Fitting a nanobody to a patch of mixed chemistry on a DUF1569 protein

The site posed a problem of mixed chemistry. Hydrophobic side chains lay among acidic and basic ones, spread over helices, a loop and a strand, so a binder had to cover nonpolar surface while accommodating nearby charges. The target was a DUF1569 domain-containing protein from Chitinophagaceae, possibly one domain of the full chain.

Target sequence: MDNLFEPTTADVVISRLEKIQLTTQPRWGKMNAAQMMAHCQATFEVFFGEKRLKRGLPAILFGKMAKKKLFINKPWPKNLPTAREFKIADQRDMLQEKAKLVSLIKRFSTEGYMITETIHPFFGKMSSQEWAMFAYKHLDHHLTQFGA

Starting nanobody: EVQLLESGGGLVQAGDSLRLSCAASGRTSSIYPVGWFRQAPGKEREFVAAIQWRGGYTYYADSVKGRFTISRDNAKNTVYLQMNSLKPEDTAIYYCAAQDLRRVGYYGDEESYAYWGQGTQVTVSS

The two are predicted to dock like this:
Amino acid sequence: MDNLFEPTTADVVISRLEKIQLTTQPRWGKMNAAQMMAHCQATFEVFFGEKRLKRGLPAILFGKMAKKKLFINKPWPKNLPTAREFKIADQRDMLQEKAKLVSLIKRFSTEGYMITETIHPFFGKMSSQEWAMFAYKHLDHHLTQFGA
Amino acid sequence: EVQLLESGGGLVQAGDSLRLSCAASGRTSSIYPVGWFRQAPGKEREFVAAIQWRGGYTYYADSVKGRFTISRDNAKNTVYLQMNSLKPEDTAIYYCAAQDLRRVGYYGDEESYAYWGQGTQVTVSS
């Protein structure tokens, strides 16, 4: 399974992001391209400890089971639920959000291996390798959403 | 493991400046962010500022933004908190804290920090 610690994988993801334009329409869901790029930043912000998320009771009870489903070699279902903290509904500047997201991807790919694990609010403890795979699948899901 | 030693506290007048230092020793390569927390008498300990060990990203509580500056000197394994325009409400014991790269959490949550100094008193008289 692809992961963002692989330099070629990170480069491919960035290349896919570059194909998305202001006018690119999603194939499903309600986010525009700029909102999607802002939404995708949250995964990296949580990994680096820059965004607050706390484990809830459902994460304790079901986190391990849901985590296994995320790492199967299949596309994720369309319109997956998004935690309230990650929903983006306001207007966003796509050039700014794309630049921020590309910077976070590069930082993750080059520095992320130094962090052994980070607590995910829904899935519990995740190793850096699991974060690298999850981050790829999350980006691939939304890039596919936008035809990239 | 990691030891943190604060210094630079003291008694000052409102409007004055003060610089706190936090010297780290031991396994300093495992430190992720270093942060400052403070506890005023009768209050809960609260987040003040944090700086990432690598990359230099900085974070501030709203109550100190614009007045306090956190910085680091990696050659000395030391983090500084420059406190300007001090107010009586800044009176507190100031604690240096660090997270460990083996387990990272949100920079503003004290439970994310594995290592703590003993604290240094800052008193701002009116």
């Amino acid at each position: 399974m692809d992961n963002l610690f692989e330099p070629t994988t990170a480069d491919v993801v960035i290349s896919r992001l570059e194909k998305i334009q202001l006018t690119t329409q999603p194939r499903w869901g309600k986010m525009n391209a700029a909102q999607m790029m802002a939404h995708c930043q949250a995964t990296f912000e949580v990994f680096f400890g820059e965004k607050r998320l706390k484990r809830g009771l459902p994460a304790i009870l079901f986190g391990k089971m849901a985590k296994k489903k995320l790492f199967i070699n299949k596309p994720w279902p369309k319109n997956l639920p998004t935690a309230r903290e990650f929903k983006i509904a306001d207007q966003r500047d796509m050039l700014q959000e794309k630049a921020k997201l590309v910077s976070l991807i590069k930082r993750f790919s080059t520095e992320g291996y130094m962090i052994t694990e980070t607590i995910h609010p829904f899935f519990g403890k995740m190793s850096s390798q699991e974060w690298a795979m999850f981050a790829y699948k999350h980006l691939d899901h939304h890039l596919t959403q936008f035809g990239a | 493991e990691v030891q943190l030693l604060e210094s630079g506290g003291g008694l000052v007048q409102a409007g004055d400046s003060l610089r706190l230092s936090c010297a780290a020793s031991g396994r300093t390569s495992s430190i992720y962010p270093v942060g400052w927390f403070r506890q005023a008498p009768g209050k809960e300990r609260e987040f003040v500022a944090a700086i990432q060990w690598r990359g230099g990203y900085t974070y501030y509580a709203d109550s100190v933004k614009g007045r306090f500056t956190i910085s680091r000197d990696n050659a000395k394994n030391t983090v500084y908190l420059q406190m300007n325009s001090l107010k009586p409400e800044d009176t507190a014991i100031y604690y240096c804290a660090a997270q460990d790269l083996r387990r990272v959490g949100y920079y503003g949550d004290e439970e994310s920090y594995a290592y703590w100094g003993q604290g240094t008193q800052v008193t701002v008289s009116s």

All structures and binding outcomes described here were predicted by computation, and none was measured in an assay. Residues are numbered sequentially along each chain, without an antibody numbering scheme.

Initially, the nanobody's CDR3 ran from the target's I115, T116 and E117 to its G49–R52 loop. CDR1 met target F48 and I115, while CDR2 reached E50, R107 and M114. Each trial altered the best design so far, called the incumbent, and was compared with it. All changes were in the binder.

Trial 1 made Y106H and Y107S in CDR3. Y106 had rested against the target's E50, K51 and R52, while Y107 touched E50 and shared a backbone hydrogen bond with G49. Predicted affinity decreased sharply. The variant could not be placed reliably, perhaps because smaller side chains covered too little of the target loop.

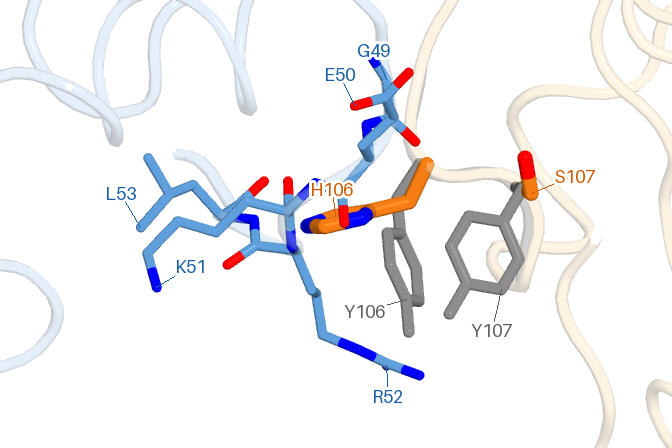
Y106H and Y107S overlaid on the earlier pose near target G49–L53, with old side chains gray, new ones orange and target residues blue. Here and below, any dashes link polar atoms that lie close in one sampled model; the text goes by what most predictions agree on, which may be fewer bonds.

Trial 2 combined R54N in CDR2 with G105D in CDR3. R54 had leaned on target M114, and G105 only grazed target G49. The variant was far less likely to bind, by the model, and its position was uncertain. Asparagine may have been too short to reach the methionine, or aspartate unwelcome near the target's acidic E50.

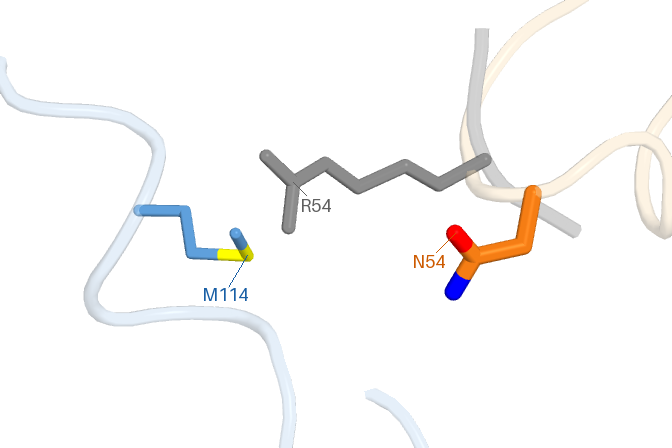
R54N beside target M114.

Trial 3 paired Y32F in CDR1 with Y106R. Y32 had touched target F48 and I115 and hydrogen-bonded to the F48 backbone, while Y106 lay along target E50–R52. This design ranked far worse, with no dependable binding geometry. Phenylalanine lacks tyrosine's hydroxyl, and arginine brought positive charge toward target K51 and R52, so either could have been responsible.

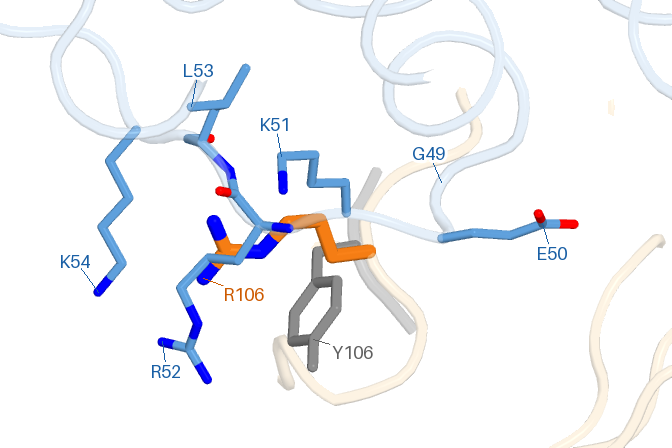
Y106R overlaid on the earlier pose near target G49–K54.

Trial 4 tested Y32V and R54Y, replacing the side chains on target F48 and I115 and on target M114, respectively. The result was a much poorer predicted binder that found no clear seat. Valine offered neither a ring nor a hydroxyl, and a rigid tyrosine may have fitted less readily than flexible arginine.

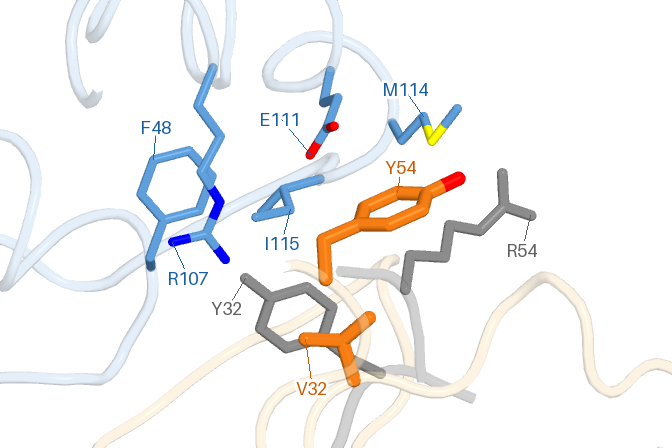
Y32V and R54Y with target F48, R107, E111, M114 and I115.

Trial 5 introduced Y106A and Y107D where the tyrosines covered the target's G49–R52 loop. The pair was predicted to diminish binding greatly, and no trustworthy complex emerged. Lost aromatic surface was a plausible cause, possibly compounded by placing an acid near target E50.

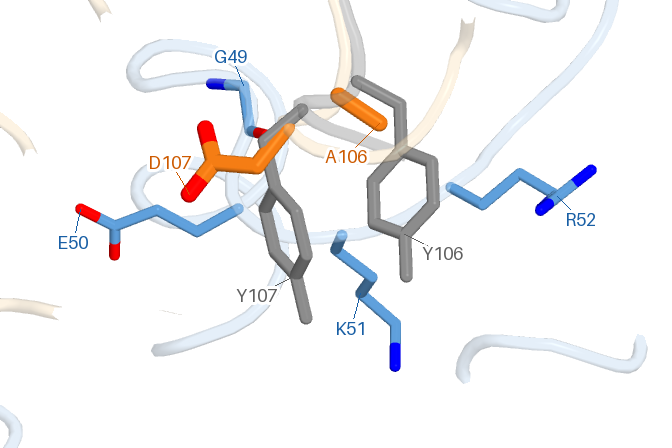
Y106A and Y107D overlaid on the earlier pose near target G49–R52.

Trial 6 joined Y59W in CDR2 to Y106H. Y59 had touched and hydrogen-bonded to target E50, and Y106 spanned E50–R52. The variant ranked worse, and its placement was doubtful. Y106H had now appeared in two unfavorable pairs, which cast suspicion on the smaller ring without isolating its effect.

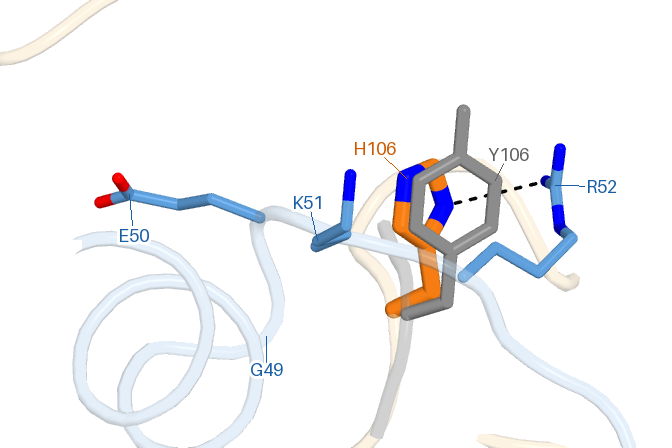
Y106H beside target G49–R52.

Trial 7 made Y59H and V104Y. Y59 had engaged target E50, while V104 in CDR3 sat against target I115 and shared a backbone hydrogen bond with E117. Predicted affinity decreased, and the pose was unresolved. Tyrosine may have crowded the valine's space, or histidine may have reached E50 less well.

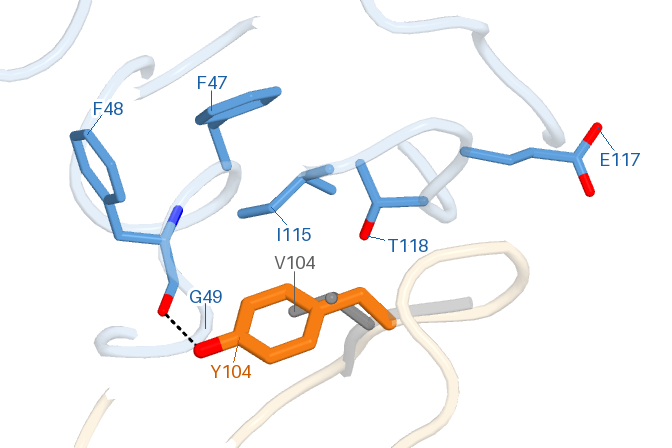
V104Y among target F47, F48, G49, I115, E117 and T118.

Trial 8 brought G55R into CDR2 and R102K into CDR3. G55 had made no lasting contact, and R102 rested on target T116. This design was more likely to bind, by the model, and became the incumbent. R55 formed a salt bridge with target E111 and lay against target R107 despite their like charges. K102 made a backbone hydrogen bond with target E117, which binder R103 now also touched. Either the added charge pair or closer pairing with the strand could have helped.

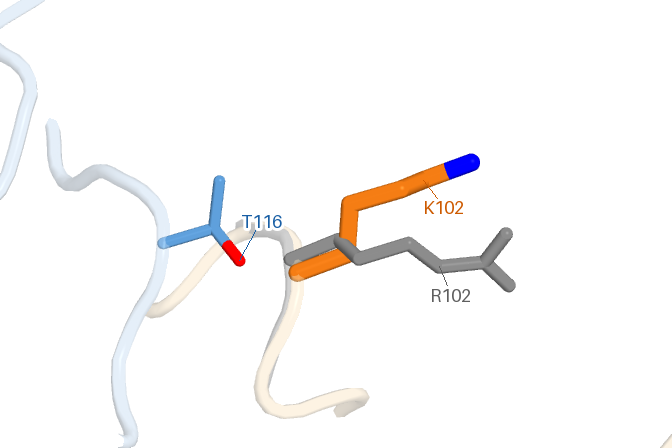
R102K beside target T116.

Trial 9 tried L101F and V104L in CDR3. L101 had touched target M114 and I115, with a backbone hydrogen bond to T116, and V104 met target I115 and E117. The variant was a far poorer predicted binder and lacked a convincing pose. Enlarging both side chains around I115 may have overfilled the space, though either change alone might have been at fault.

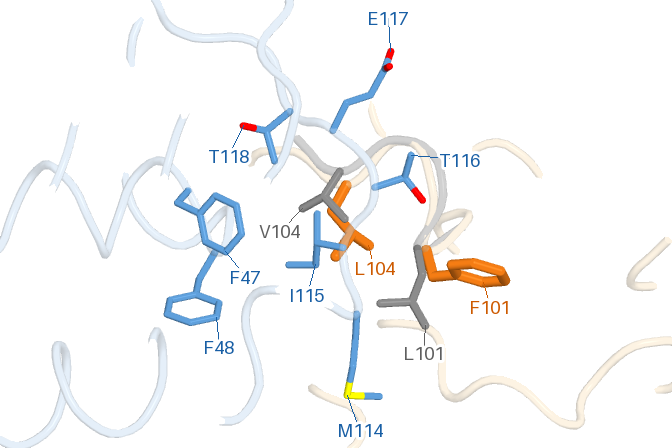
L101F and V104L overlaid on the earlier pose near target F47, F48 and M114–T118.

Trial 10 combined R55G with L101R. R55 had bridged to target E111 beside R107, and L101 contacted target M114–T116. Predicted affinity was about the same, so the incumbent stayed. G55 scarcely reached E111, but R101 lay on target M114, hydrogen-bonded to the backbone of Y113 and M114, and used its own backbone to bond with T116 and E117. Binder Y32 lost its hold on F48, and K102 its bond to E117. Gains and losses apparently balanced.

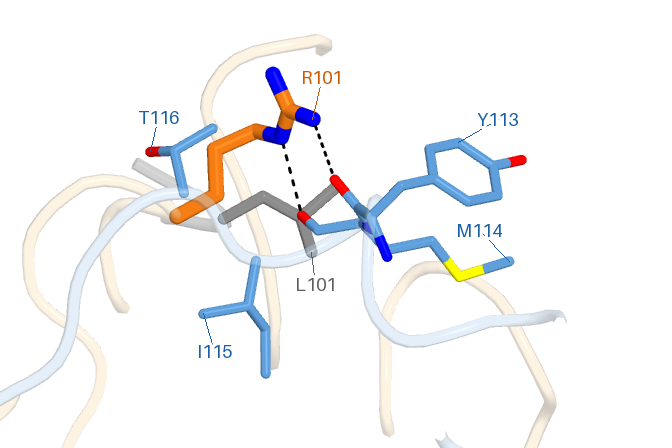
L101R beside target Y113–T116.

Trial 11 paired Y59W with D100T in CDR3. Y59 had hydrogen-bonded to target E50, whereas D100 had no regular partner on the target. Predicted affinity increased, and both changes were kept. W59 lay against E50 without the hydrogen bond, and T100 remained out of steady contact. Binder Y57 now touched E50 too, and R103 formed a salt bridge with target E117. A broader ring or an indirect adjustment of CDR3 could have explained the gain. The result also strengthened the case against Y106H in trial 6.

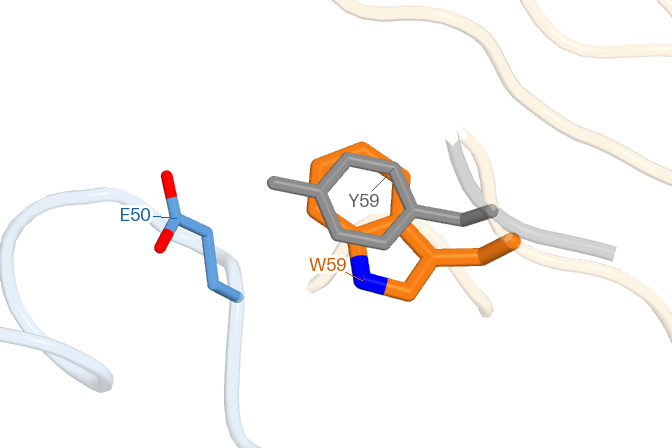
Y59W beside target E50.

Trial 12 made Y32L and R103H. Y32 had held target F48 and I115, while R103 in CDR3 lay over target E117 and I119, forming a salt bridge with E117 close to the like-charged K125. The changes were predicted to diminish binding substantially. L32 touched only I115, although binder V104 now met F48. H103 still touched E117 and I119, with a hydrogen bond replacing the salt bridge, and binder Q52 lost its hydrogen bond to target E50. Losing the tyrosine's grip on F48 seemed a likely cause, since every pair that removed Y32 had fared badly.

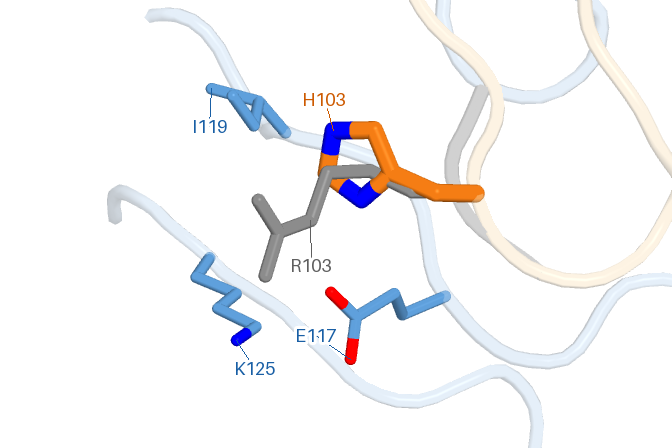
R103H with target E117, I119 and K125.

Trial 13 tested Y32P and Y107F. Y32 had engaged target F48 and I115, and Y107 target G49 and E50. The design ranked far worse and could not be positioned with confidence. Proline removed the ring and hydroxyl and may have distorted CDR1, so little could be concluded about the milder Y107F.

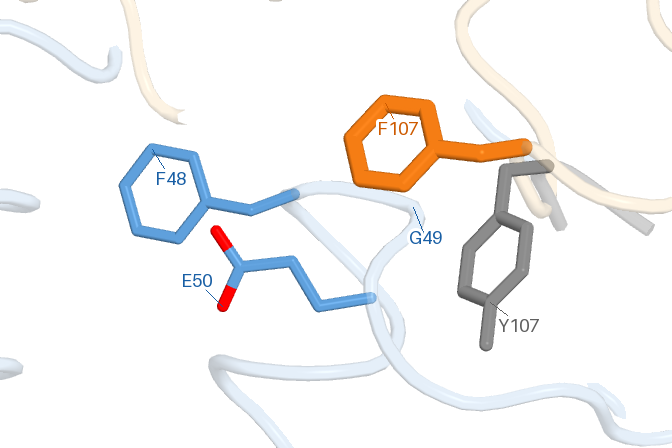
Y107F beside target F48, G49 and E50.

Trial 14 introduced Y106H and G108W in CDR3. Y106 had covered target E50–R52, and G108 made no persistent contact. The model found this variant much less likely to bind and gave it no reliable orientation. Besides the smaller ring at 106, tryptophan may have prevented a loop shape that glycine allowed.

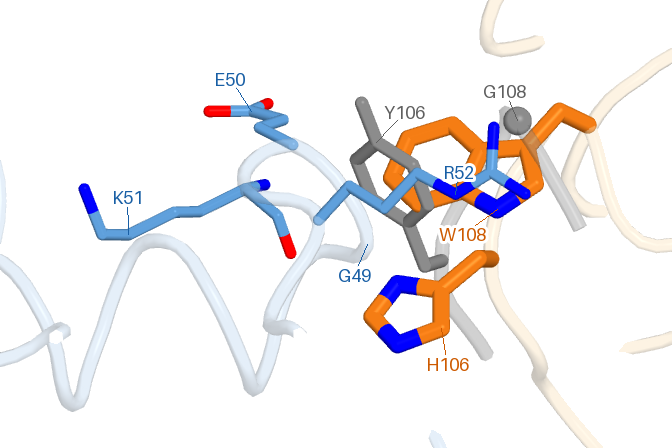
Y106H and G108W near target G49–R52.

Trial 15 combined R103Y and V104T. R103 had spanned target E117 and I119 near K125, while V104 touched target I115 and made backbone hydrogen bonds with E117 and I119. The result was a poorer predicted binder. Y103 lay on E117 and K125, giving up the salt bridge and the I119 contact. T104 kept valine's contacts and added a hydrogen bond to target T118. That bond may not have repaid the cost of burying a hydroxyl or leaving I119 uncovered.

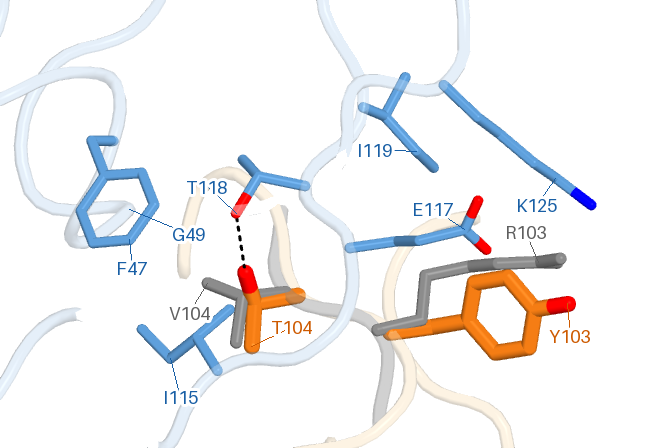
R103Y and V104T with target F47, G49, I115, E117–I119 and K125.

Trial 16 made L101F and R103V. In the incumbent, L101 touched target M114 and shared a backbone hydrogen bond with T116, and R103 lay on target E117 and I119 near K125. The pair was predicted to boost binding and was carried forward. F101 kept the backbone bond and covered both M114 and I115, while binder Y32 lost contact with I115. V103 rested on I119, shedding both the salt bridge and the like-charge encounter. Better hydrophobic matching was the likely reason, and valine's preference for extended backbone may have helped. In hindsight, V104L looked the more suspect change in trial 9.

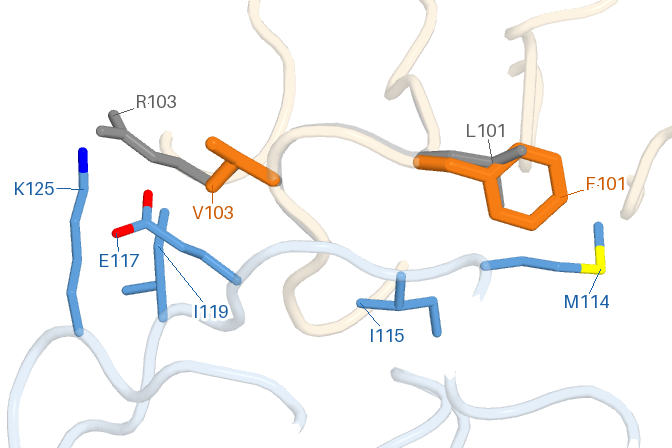
L101F and R103V with target M114, I115, E117, I119 and K125.

Trial 17 paired Y107D with D109Q in CDR3. Y107 had contacted target G49 and E50, and D109 formed a salt bridge with target R52. Predicted affinity decreased steeply, leaving the pose uncertain. The changes placed an acid near E50 and removed the one facing R52, probably a poor arrangement for this loop.

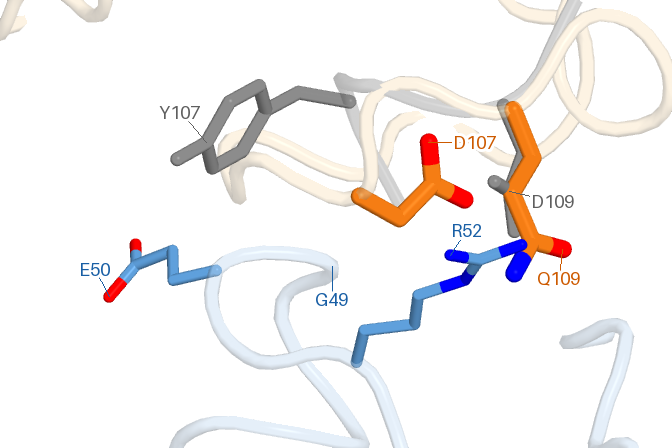
Y107D and D109Q overlaid on the earlier pose near target G49, E50 and R52.

Trial 18 tried F101K and V104T. F101 had covered target M114 and I115, and V104 touched I115 while pairing with the backbone of target E117 and I119. The variant ranked far worse, without a credible pose. Making both of I115's partners polar may have cost too much. Charge at 101 was not necessarily the cause, since arginine had been accommodated there in trial 10.

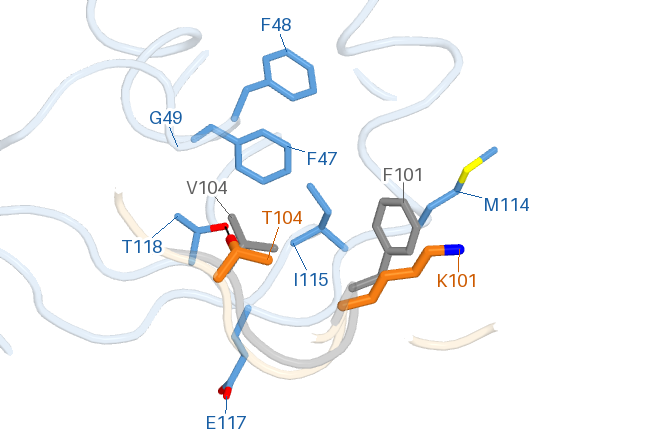
F101K and V104T among target F47–G49, M114, I115, E117 and T118.

The best design overall came from trial 16 and carried G55R, Y59W, D100T, L101F, R102K and R103V. It was a far better predicted binder than the starting nanobody, with a confidently modelled interface.

Final sequence: EVQLLESGGGLVQAGDSLRLSCAASGRTSSIYPVGWFRQAPGKEREFVAAIQWRRGYTWYADSVKGRFTISRDNAKNTVYLQMNSLKPEDTAIYYCAAQTFKVVGYYGDEESYAYWGQGTQVTVSS

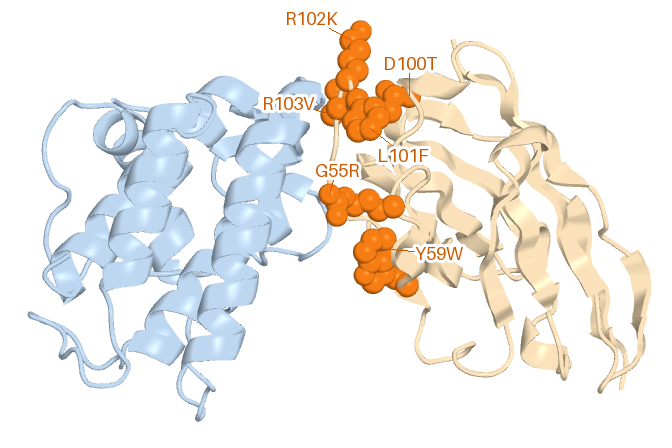
The whole final complex, with the target pale blue, the binder pale orange and side chains differing from the start shown as orange spheres.

Because changes came in pairs, individual preferences remained inferences. The predictions favored a CDR3 whose residues 101–104 paired with the backbone of target T116, E117 and I119. Along that stretch they favored hydrophobic side chains: phenylalanine at 101 over M114 and I115, valine at 103 on I119, and a compact valine at 104 against I115.

Elsewhere, they favored binder Y32 for its ring and hydrogen bond at target F48, Y106 and Y107 across the target's G49–R52 loop, and an acid at 109 facing R52. In CDR2, the preferred design placed Q52, Y57 and W59 around target E50, R54 on M114, and R55 opposite E111, although that salt bridge could be traded for other contacts. The changes to avoid, by these predictions, were replacing the tyrosines at 32, 106 and 107, making position 104 bulkier or polar, bringing an acid toward target E50, and filling the glycine positions at 105 and 108.